The target is a cupin domain protein from Chloroflexota.

Target sequence: MEKKKYVFETEGKIIRYRYPTHINDLTIPREETASSEVFMVLLDEKEAPPFHKHDDAEQIFYMIQGVGKLEIKEDGSSESEFFEIIPGQVIRIPPHTWHRVTALNKEGVRYLCVDCFPNGFNPEEPTWDSHVKNLCDQLGWDFNIIREDRR

Starting binder: MEEEEELSEETIEMIEEIVITLFYKALKELEDEDIDSEEELEEKAYKIIKKYAKKYFKKGKDVFEELYEDLEDEFEEMVEEMMEKKRRRR

This is the structural model for those sequences.
């Protein structure tokens, strides 16, 4: 626990958060960084995280596998923009930007997500687990079912 | 948690998206089963959807049941679409 870690695995013996609509495989939790976090997003065919925005974070996605449909809408706008995203592309989601990635292909979509917190983490969500607990409370989900510790 | 607060419009919309995804996942589980009628497919899919809802949602008010009634037209469209695909494979 006191030893600093520099190299992280993106799969295997990691903590998985299996939501009804997508999987997050935790790579670097926010509590181990100065101002960021890293996780993999996995989507089966037609899965998508709900359309949402982050007021405190800029997100960077790196497409690893699949074909995704990215919906983008600036907060307060009436129109969405749509992009097809494929492996090797980098996506940047500014704060206050509604977004959703939907898997279009049968094999599913996988991308690495890096969240950057320019003004620091939400003090009510100082850890990855506290963030997920808040999400579970909002959506009525059971945190203990969602969280799969595979380490 | 503040159970007595009304769910925001944003939260309701997120839950609706989640429910629609659960519809798709349930129908996908039945993709390769030999089902000949929309009524049979709908009935079997609904049982699977309820199992998913029971797995992921805490006990208490059953938001899923309320939203299912509101999203029934979407579910029926998805059932019709799946049946059409099954007919093409035969």
């Amino acid at each position: 626990m006191e030893k600093k870690k520099y190299v992280f695995e993106t799969e295997g013996k990691i903590i998985r958060y299996r939501y009804p609509t997508h999987i997050n495989d935790l790579t670097i939790p926010r509590e181990e960084t100065a101002s960021s976090e890293v996780f993999m997003v996995l989507l089966d065919e037609k899965e998508a995280p709900p359309f949402h925005k982050h007021d405190d974070a800029e997100q960077i996605f790196y497409m690893i596998q699949g074909v995704g449909k990215l919906e983008i809408k600036e907060d307060g706008s009436s129109e969405s923009e749509f992009f097809e995203i494929i492996p090797g592309q980098v996506i940047r989601i500014p704060p206050h930007t509604w977004h959703r990635v939907t898997a279009l292909n049968k094999e599913g979509v996988r991308y690495l997500c890096v969240d950057c917190f320019p003004n620091g983490f939400n003090p009510e969500e100082p850890t990855w687990d506290s963030h997920v607990k808040n999400l579970c409370d909002q959506l009525g989900w059971d945190f203990n079912i969602i969280r799969e510790d595979r380490r | 948690m503040e159970e007595e607060e009304e769910l925001s419009e944003e939260t309701i919309e997120m839950i609706e998206e989640i429910v629609i995804t659960l519809f798709y996942k349930a129908l996908k589980e039945l993709e390769d089963e030999d089902i000949d009628s929309e009524e049979e497919l709908e009935e079997k899919a609904y049982k699977i959807i309820k199992k998913y809802a029971k797995k992921y949602f805490k006990k208490g008010k059953d938001v899923f049941e309320e939203l299912y009634e509101d999203l029934e037209d979407e579910f029926e469209e998805m059932v019709e679409e799946m049946m059409e695909k099954k007919r093409r494979r035969r």

All structures and binding effects described here are computed predictions, and none is measured in a laboratory.

## Candidate 1

Binder T21 rests against target T21 and E47, and binder K55 against target I145. In the model, do T21→V and K55→Y tighten or loosen the complex?

They tighten it, and both swaps carry forward. The new residues keep the same partners, while binder F57 gains contact with target L139. More nonpolar surface probably helps, though neither swap can be credited alone.

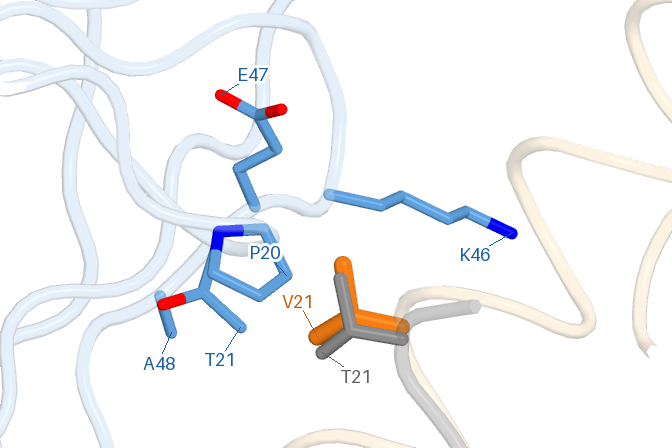
T21→V is shown with the old side chain gray, the new one orange, and target residues including T21 and E47 blue. The close-ups each come from a single predicted structure, whose polar contacts are dashed; the text counts only contacts that most of the models share.

## Candidate 2

Binder K25 forms a salt bridge with target E47. Binder Y56 nestles against target Y19, P20, I145 and I146, and shares a backbone hydrogen bond with D142. Would K25→Y with Y56→G bind better or worse than the best design so far?

Far worse, by prediction. The model cannot place the binder reliably. Losing both a charge pair and a well-packed ring is a plausible cause.

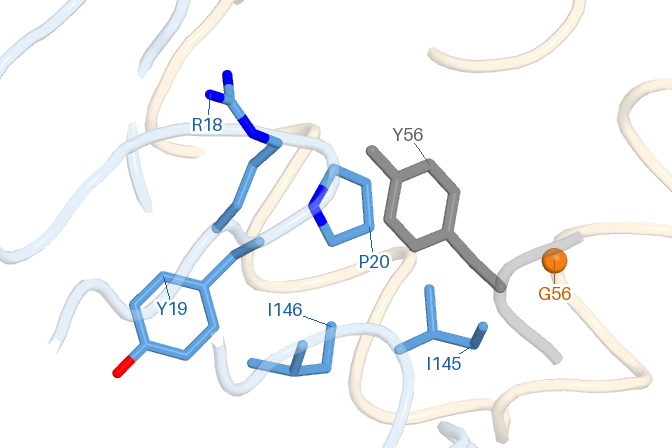
Y56→G is overlaid on the earlier pose beside target Y19, P20, I145 and I146.

## Candidate 3

Binder E10 touches target W98, and binder Y55 touches target I145. Binder Y24 lies along target E45 and K46, hydrogen bonding to E45. Is predicted binding better, worse or the same with E10→L, Y24→M and Y55→L?

Much worse. Both leucines keep their partners, but methionine retains only target K46. Target L139 now meets binder I18 instead of F57. Losing the ring's contact with E45 may matter, although the leucines could share the cost.

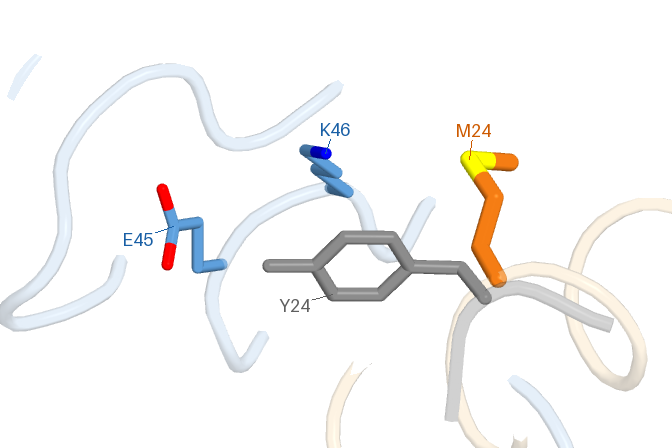
Y24→M appears beside target E45 and K46.

## Candidate 4

Binder I18 sits among target P20, T21, P50 and W141. Does I18→E tighten or loosen the modelled complex?

It loosens it greatly. Glutamate touches target T21 and hydrogen bonds to W141, but leaves both prolines. Binder E17 also loses its contacts with target P50 and the F51 backbone. The new bond probably cannot repay the cost of burying a charge in this largely nonpolar patch.

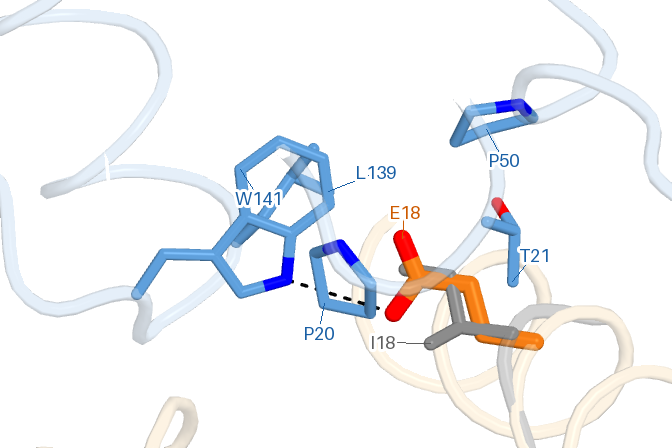
I18→E is shown among target P20, T21, P50 and W141.

## Candidate 5

The ring of binder Y56 contacts target Y19, P20, I145 and I146. Would Y56→F bind better or worse than the best design so far?

Worse, the model predicts. Phenylalanine keeps the backbone bond to target D142 and most of the packing, but loses I145. The tyrosine hydroxyl seems to provide useful reach.

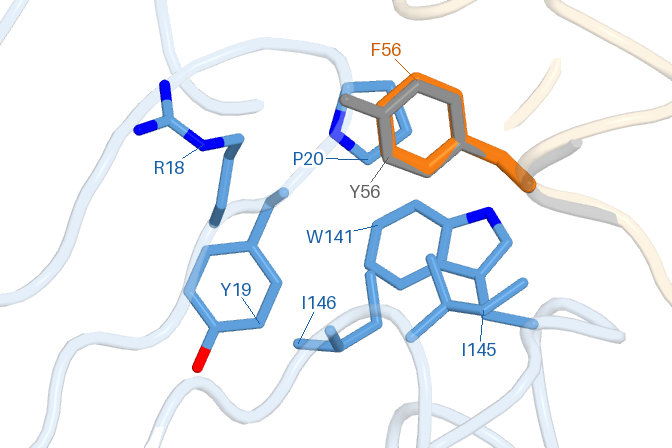
Y56→F appears with target Y19, P20, I145 and I146.

## Candidate 6

Binder E17 touches target P50 and F51, bonds to the F51 backbone and forms a salt bridge with R100. Binder I18 meets target P20, T21, P50 and W141, while binder D70 has no lasting contact. Is computed binding better, worse or the same with E17→D, I18→V and D70→E?

Better, and all three carry forward. Aspartate keeps both polar bonds and rests against target P50 and R100, while valine gives up only P50. Shorter side chains may seat the helix more snugly, but their separate effects are unknown.

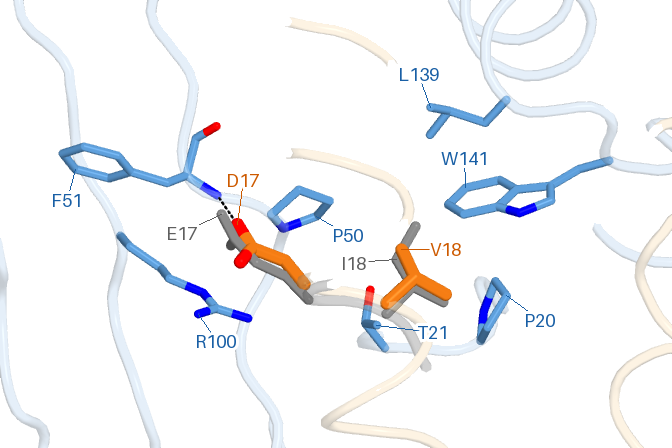
I18→V and E17→D are shown near target P20, P50, F51, R100 and W141.

## Candidate 7

Binder M14 leans on target P50 and L139. In the model, does M14→Q tighten or loosen the complex?

Neither; it is about the same, so M14 stays. Glutamine keeps target P50 and hydrogen bonds to Q138 and the F51 backbone, but loses L139. The polar gains may just balance the costs of lost packing and shedding water.

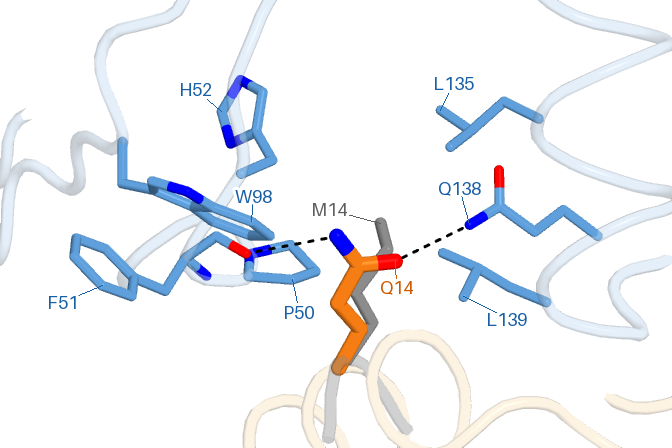
M14→Q appears among target P50, F51, Q138 and L139.

## Candidate 8

Binder K85 lies near another positive charge, target K46. Would K85→R bind better or worse than the best design so far?

Neither; predicted binding hardly moves, and K85 stays. Arginine makes no lasting target contact, suggesting that this position contributes little.

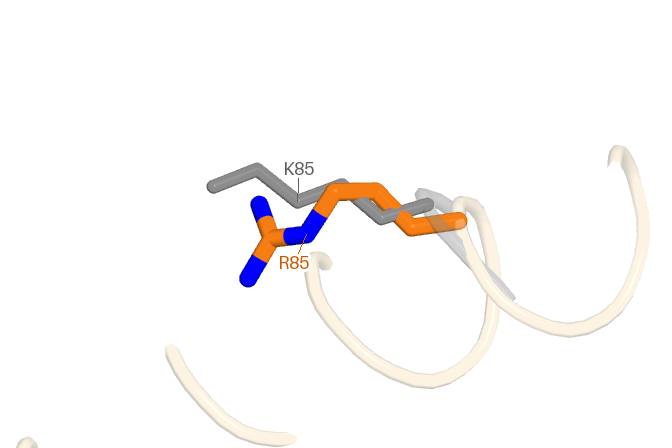
K85→R is shown with no target residue near enough to draw.

## Candidate 9

Binder M14 touches target P50 and L139, binder V18 meets target P20, T21 and W141, and binder Y55 touches target I145. Is predicted binding better, worse or the same with M14→R, V18→T and Y55→L?

Far worse. All three keep their partners, and although binder D17 stops packing against target R100, the contacts do not explain so large a drop. Placing a charge and a hydroxyl against nonpolar surfaces may be costly, as may losing the ring at 55.

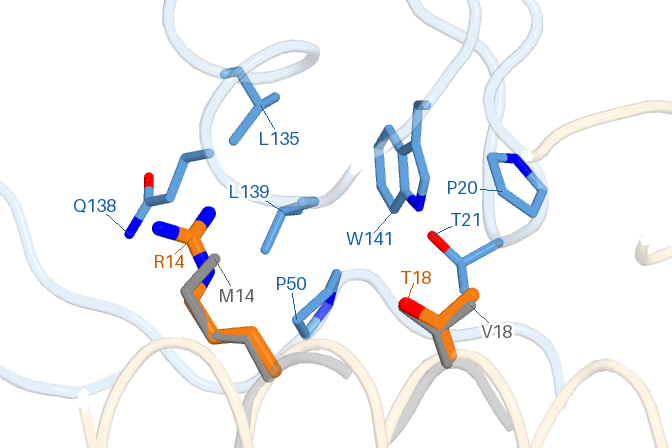
M14→R and V18→T appear near target P20, P50, L139 and W141.

## Candidate 10

Binder E10 rests on target W98, and binder V21 on target T21 and E47. Do E10→L and V21→S tighten or loosen the computed complex?

They loosen it sharply. Leucine keeps target W98 and adds H52, but serine only grazes P20 and T21. Binder K25 also loses a hydrogen bond to the target P20 backbone. Small, polar serine probably leaves a gap, though leucine may contribute to the loss.

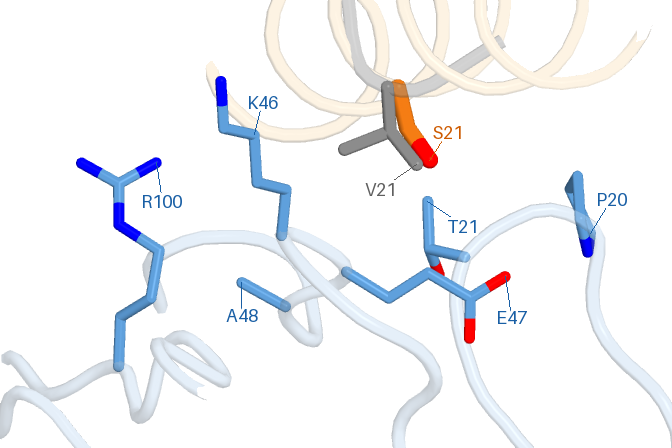
V21→S is shown beside target P20, T21 and E47.

## Candidate 11

Binder G60 sits in a loop, without persistent target contact. Would G60→Y bind better or worse than the best design so far?

Better, by prediction, and the swap carries forward. Tyrosine settles against target L139 and G140, and neighboring binder K59 now packs against G140 too, although binder V18 loses target W141. The ring probably helps by covering surface that glycine cannot reach.

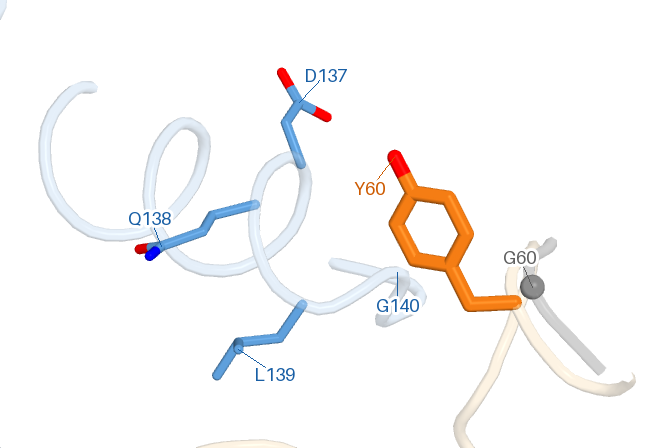
G60→Y appears with target D137, Q138, L139 and G140.

## Candidate 12

Binder M14 contacts target P50 and L139, while binder K85 now has no regular partner. Is modelled binding better, worse or the same with M14→Q and K85→R?

About the same, so neither is kept. Glutamine retains the packing and bonds to target Q138 and the F51 backbone, but binder T11 loses its hold on Q138. Arginine pairs with target E45 while approaching positive K106. Gains and losses appear to cancel.

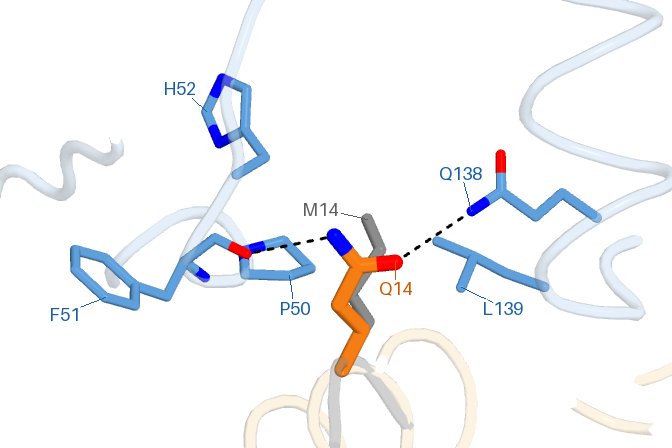
M14→Q is shown near target P50, F51, Q138 and L139.

## Candidate 13

Binder V18 touches target P20 and T21, binder L22 also meets P20, and binder Y60 covers target L139 and G140. In the model, do V18→H, L22→D and Y60→W tighten or loosen the complex?

They loosen it severely, leaving no dependable bound arrangement. Polar and charged groups around target P20 are a likely cause, though the bulkier loop residue cannot be ruled out.

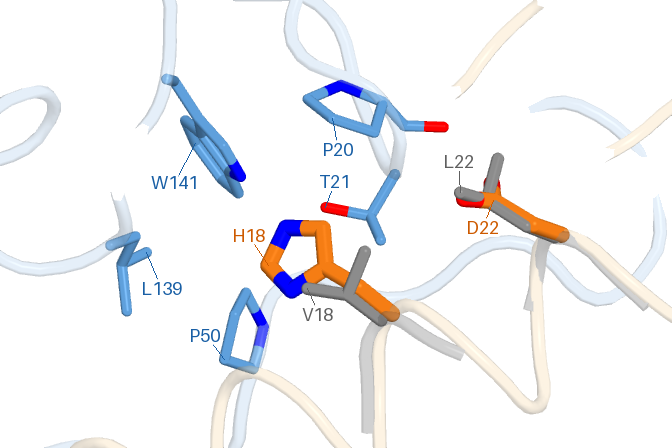
V18→H and L22→D are overlaid on the earlier pose near target P20, T21 and W141.

## Candidate 14

Binder M14 meets target P50 and L139, and binder Y24 lies against target E45 and K46, bonding to E45. Binder R88 has no lasting contact. Would M14→Q, Y24→F and R88→A together bind better or worse than the best design so far?

Neither; the prediction is about level, and none is kept. Glutamine again adds bonds to target F51 and Q138, phenylalanine keeps its packing without the E45 bond, and alanine stays disengaged. The effects may be small or offsetting.

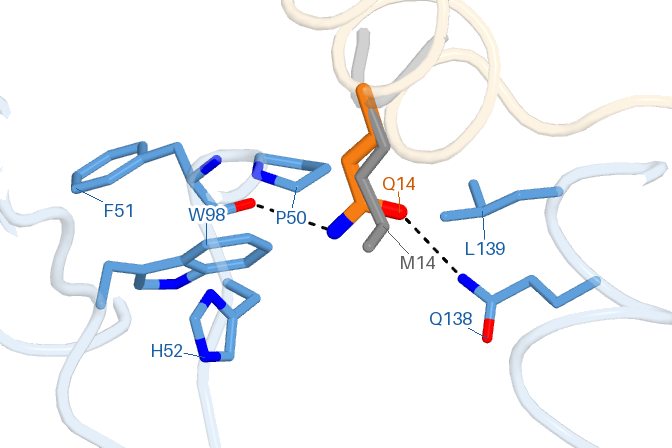
M14→Q appears beside target P50, F51, Q138 and L139.

## Candidate 15

Binder I15 just brushes target L139. Binder K58 lies along target W141 and D142 and shares a backbone hydrogen bond with G140. Is predicted binding better, worse or the same with I15→L and K58→I?

Worse. Leucine meets target L139 more fully, but isoleucine merely skims G140, and binder L22 and K25 lose contacts with target P20. A side chain that branches next to the backbone may distort the loop, outweighing any gain from leucine.

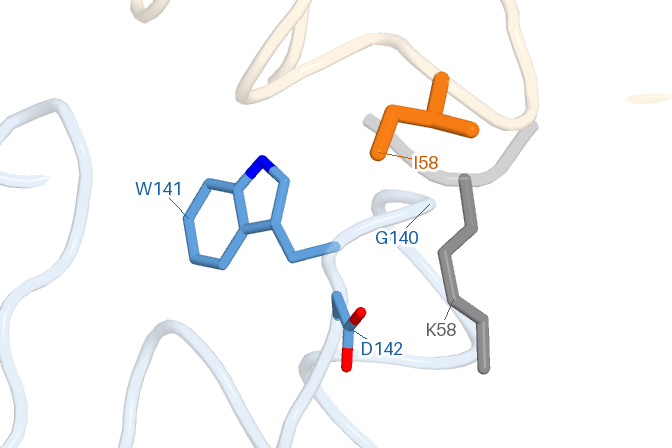
K58→I is shown with target G140, W141 and D142.

## Candidate 16

Binder E13 has no regular target partner, while binder Y24 touches target K46 and both touches and bonds to E45. Do E13→G and Y24→F tighten or loosen the modelled complex?

Neither; it is essentially unchanged, and both are set aside. Glycine gains no contact, and phenylalanine loses only the hydrogen bond. Neither removed group seems important to the interface.

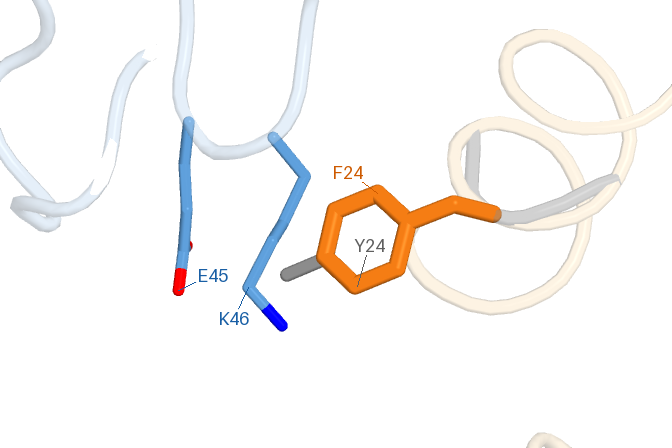
Y24→F appears next to target E45 and K46.

## Candidate 17

Binder Y24 offers its ring to target E45 and K46, and its hydroxyl to E45. Would Y24→F alone bind better or worse than the best design so far?

Neither; computed binding is about the same, and Y24 stays. The ring contacts persist without the hydrogen bond, and binder E31 gains a salt bridge with target K106. The ring probably matters more than its hydroxyl.

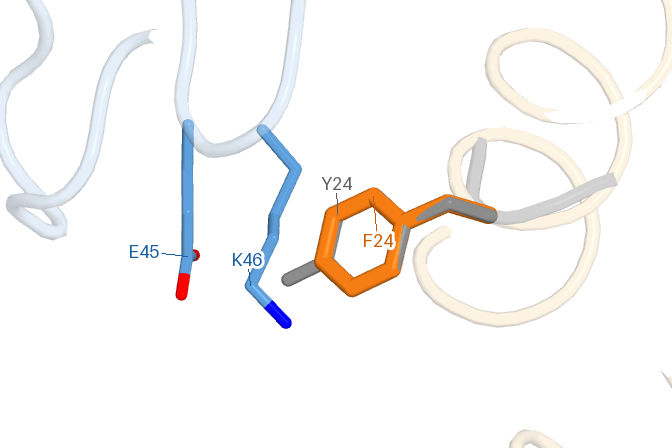
Y24→F is shown alongside target E45 and K46.

## The resulting design

Candidate 11 is the best overall, carrying E17→D, I18→V, T21→V, K55→Y, G60→Y and D70→E. It is predicted to bind far better than the starting binder, with a confidently modelled interface.

Final binder: MEEEEELSEETIEMIEDVVIVLFYKALKELEDEDIDSEEELEEKAYKIIKKYAKYYFKKYKDVFEELYEELEDEFEEMVEEMMEKKRRRR

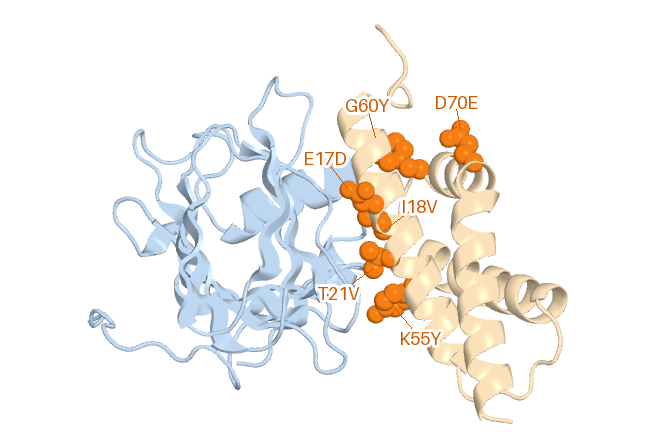
The whole complex shows the target in pale blue, the binder in pale orange, and side chains changed from the start as orange spheres.

## What this target wants

Along the binder's first helix, the predictions favor nonpolar residues at 18, 21 and 22, facing target P20 and T21. Charge pairs flank this patch: binder D17 with target R100, binder K25 with target E47, and binder K28 with target E45. Binder position 14 accepts methionine or glutamine, and 24 accepts tyrosine or phenylalanine.

In the second helix and following loop, they favor tyrosines at 55 and 56 against target I145, and at 60 against target L139 and G140. Single swaps support the choices at 56 and 60, whereas 55 changes only alongside other positions. They also favor keeping binder K58 and its backbone bond to target G140.

Extra hydrogen bonds alone bring no assured gain. The predictions argue against a charge at binder position 18 and against removing the Y56 hydroxyl. Less directly, through combined swaps, they discourage polar residues at 18, 21 and 22, isoleucine at 58, and losing the rings at 24, 55 and 56.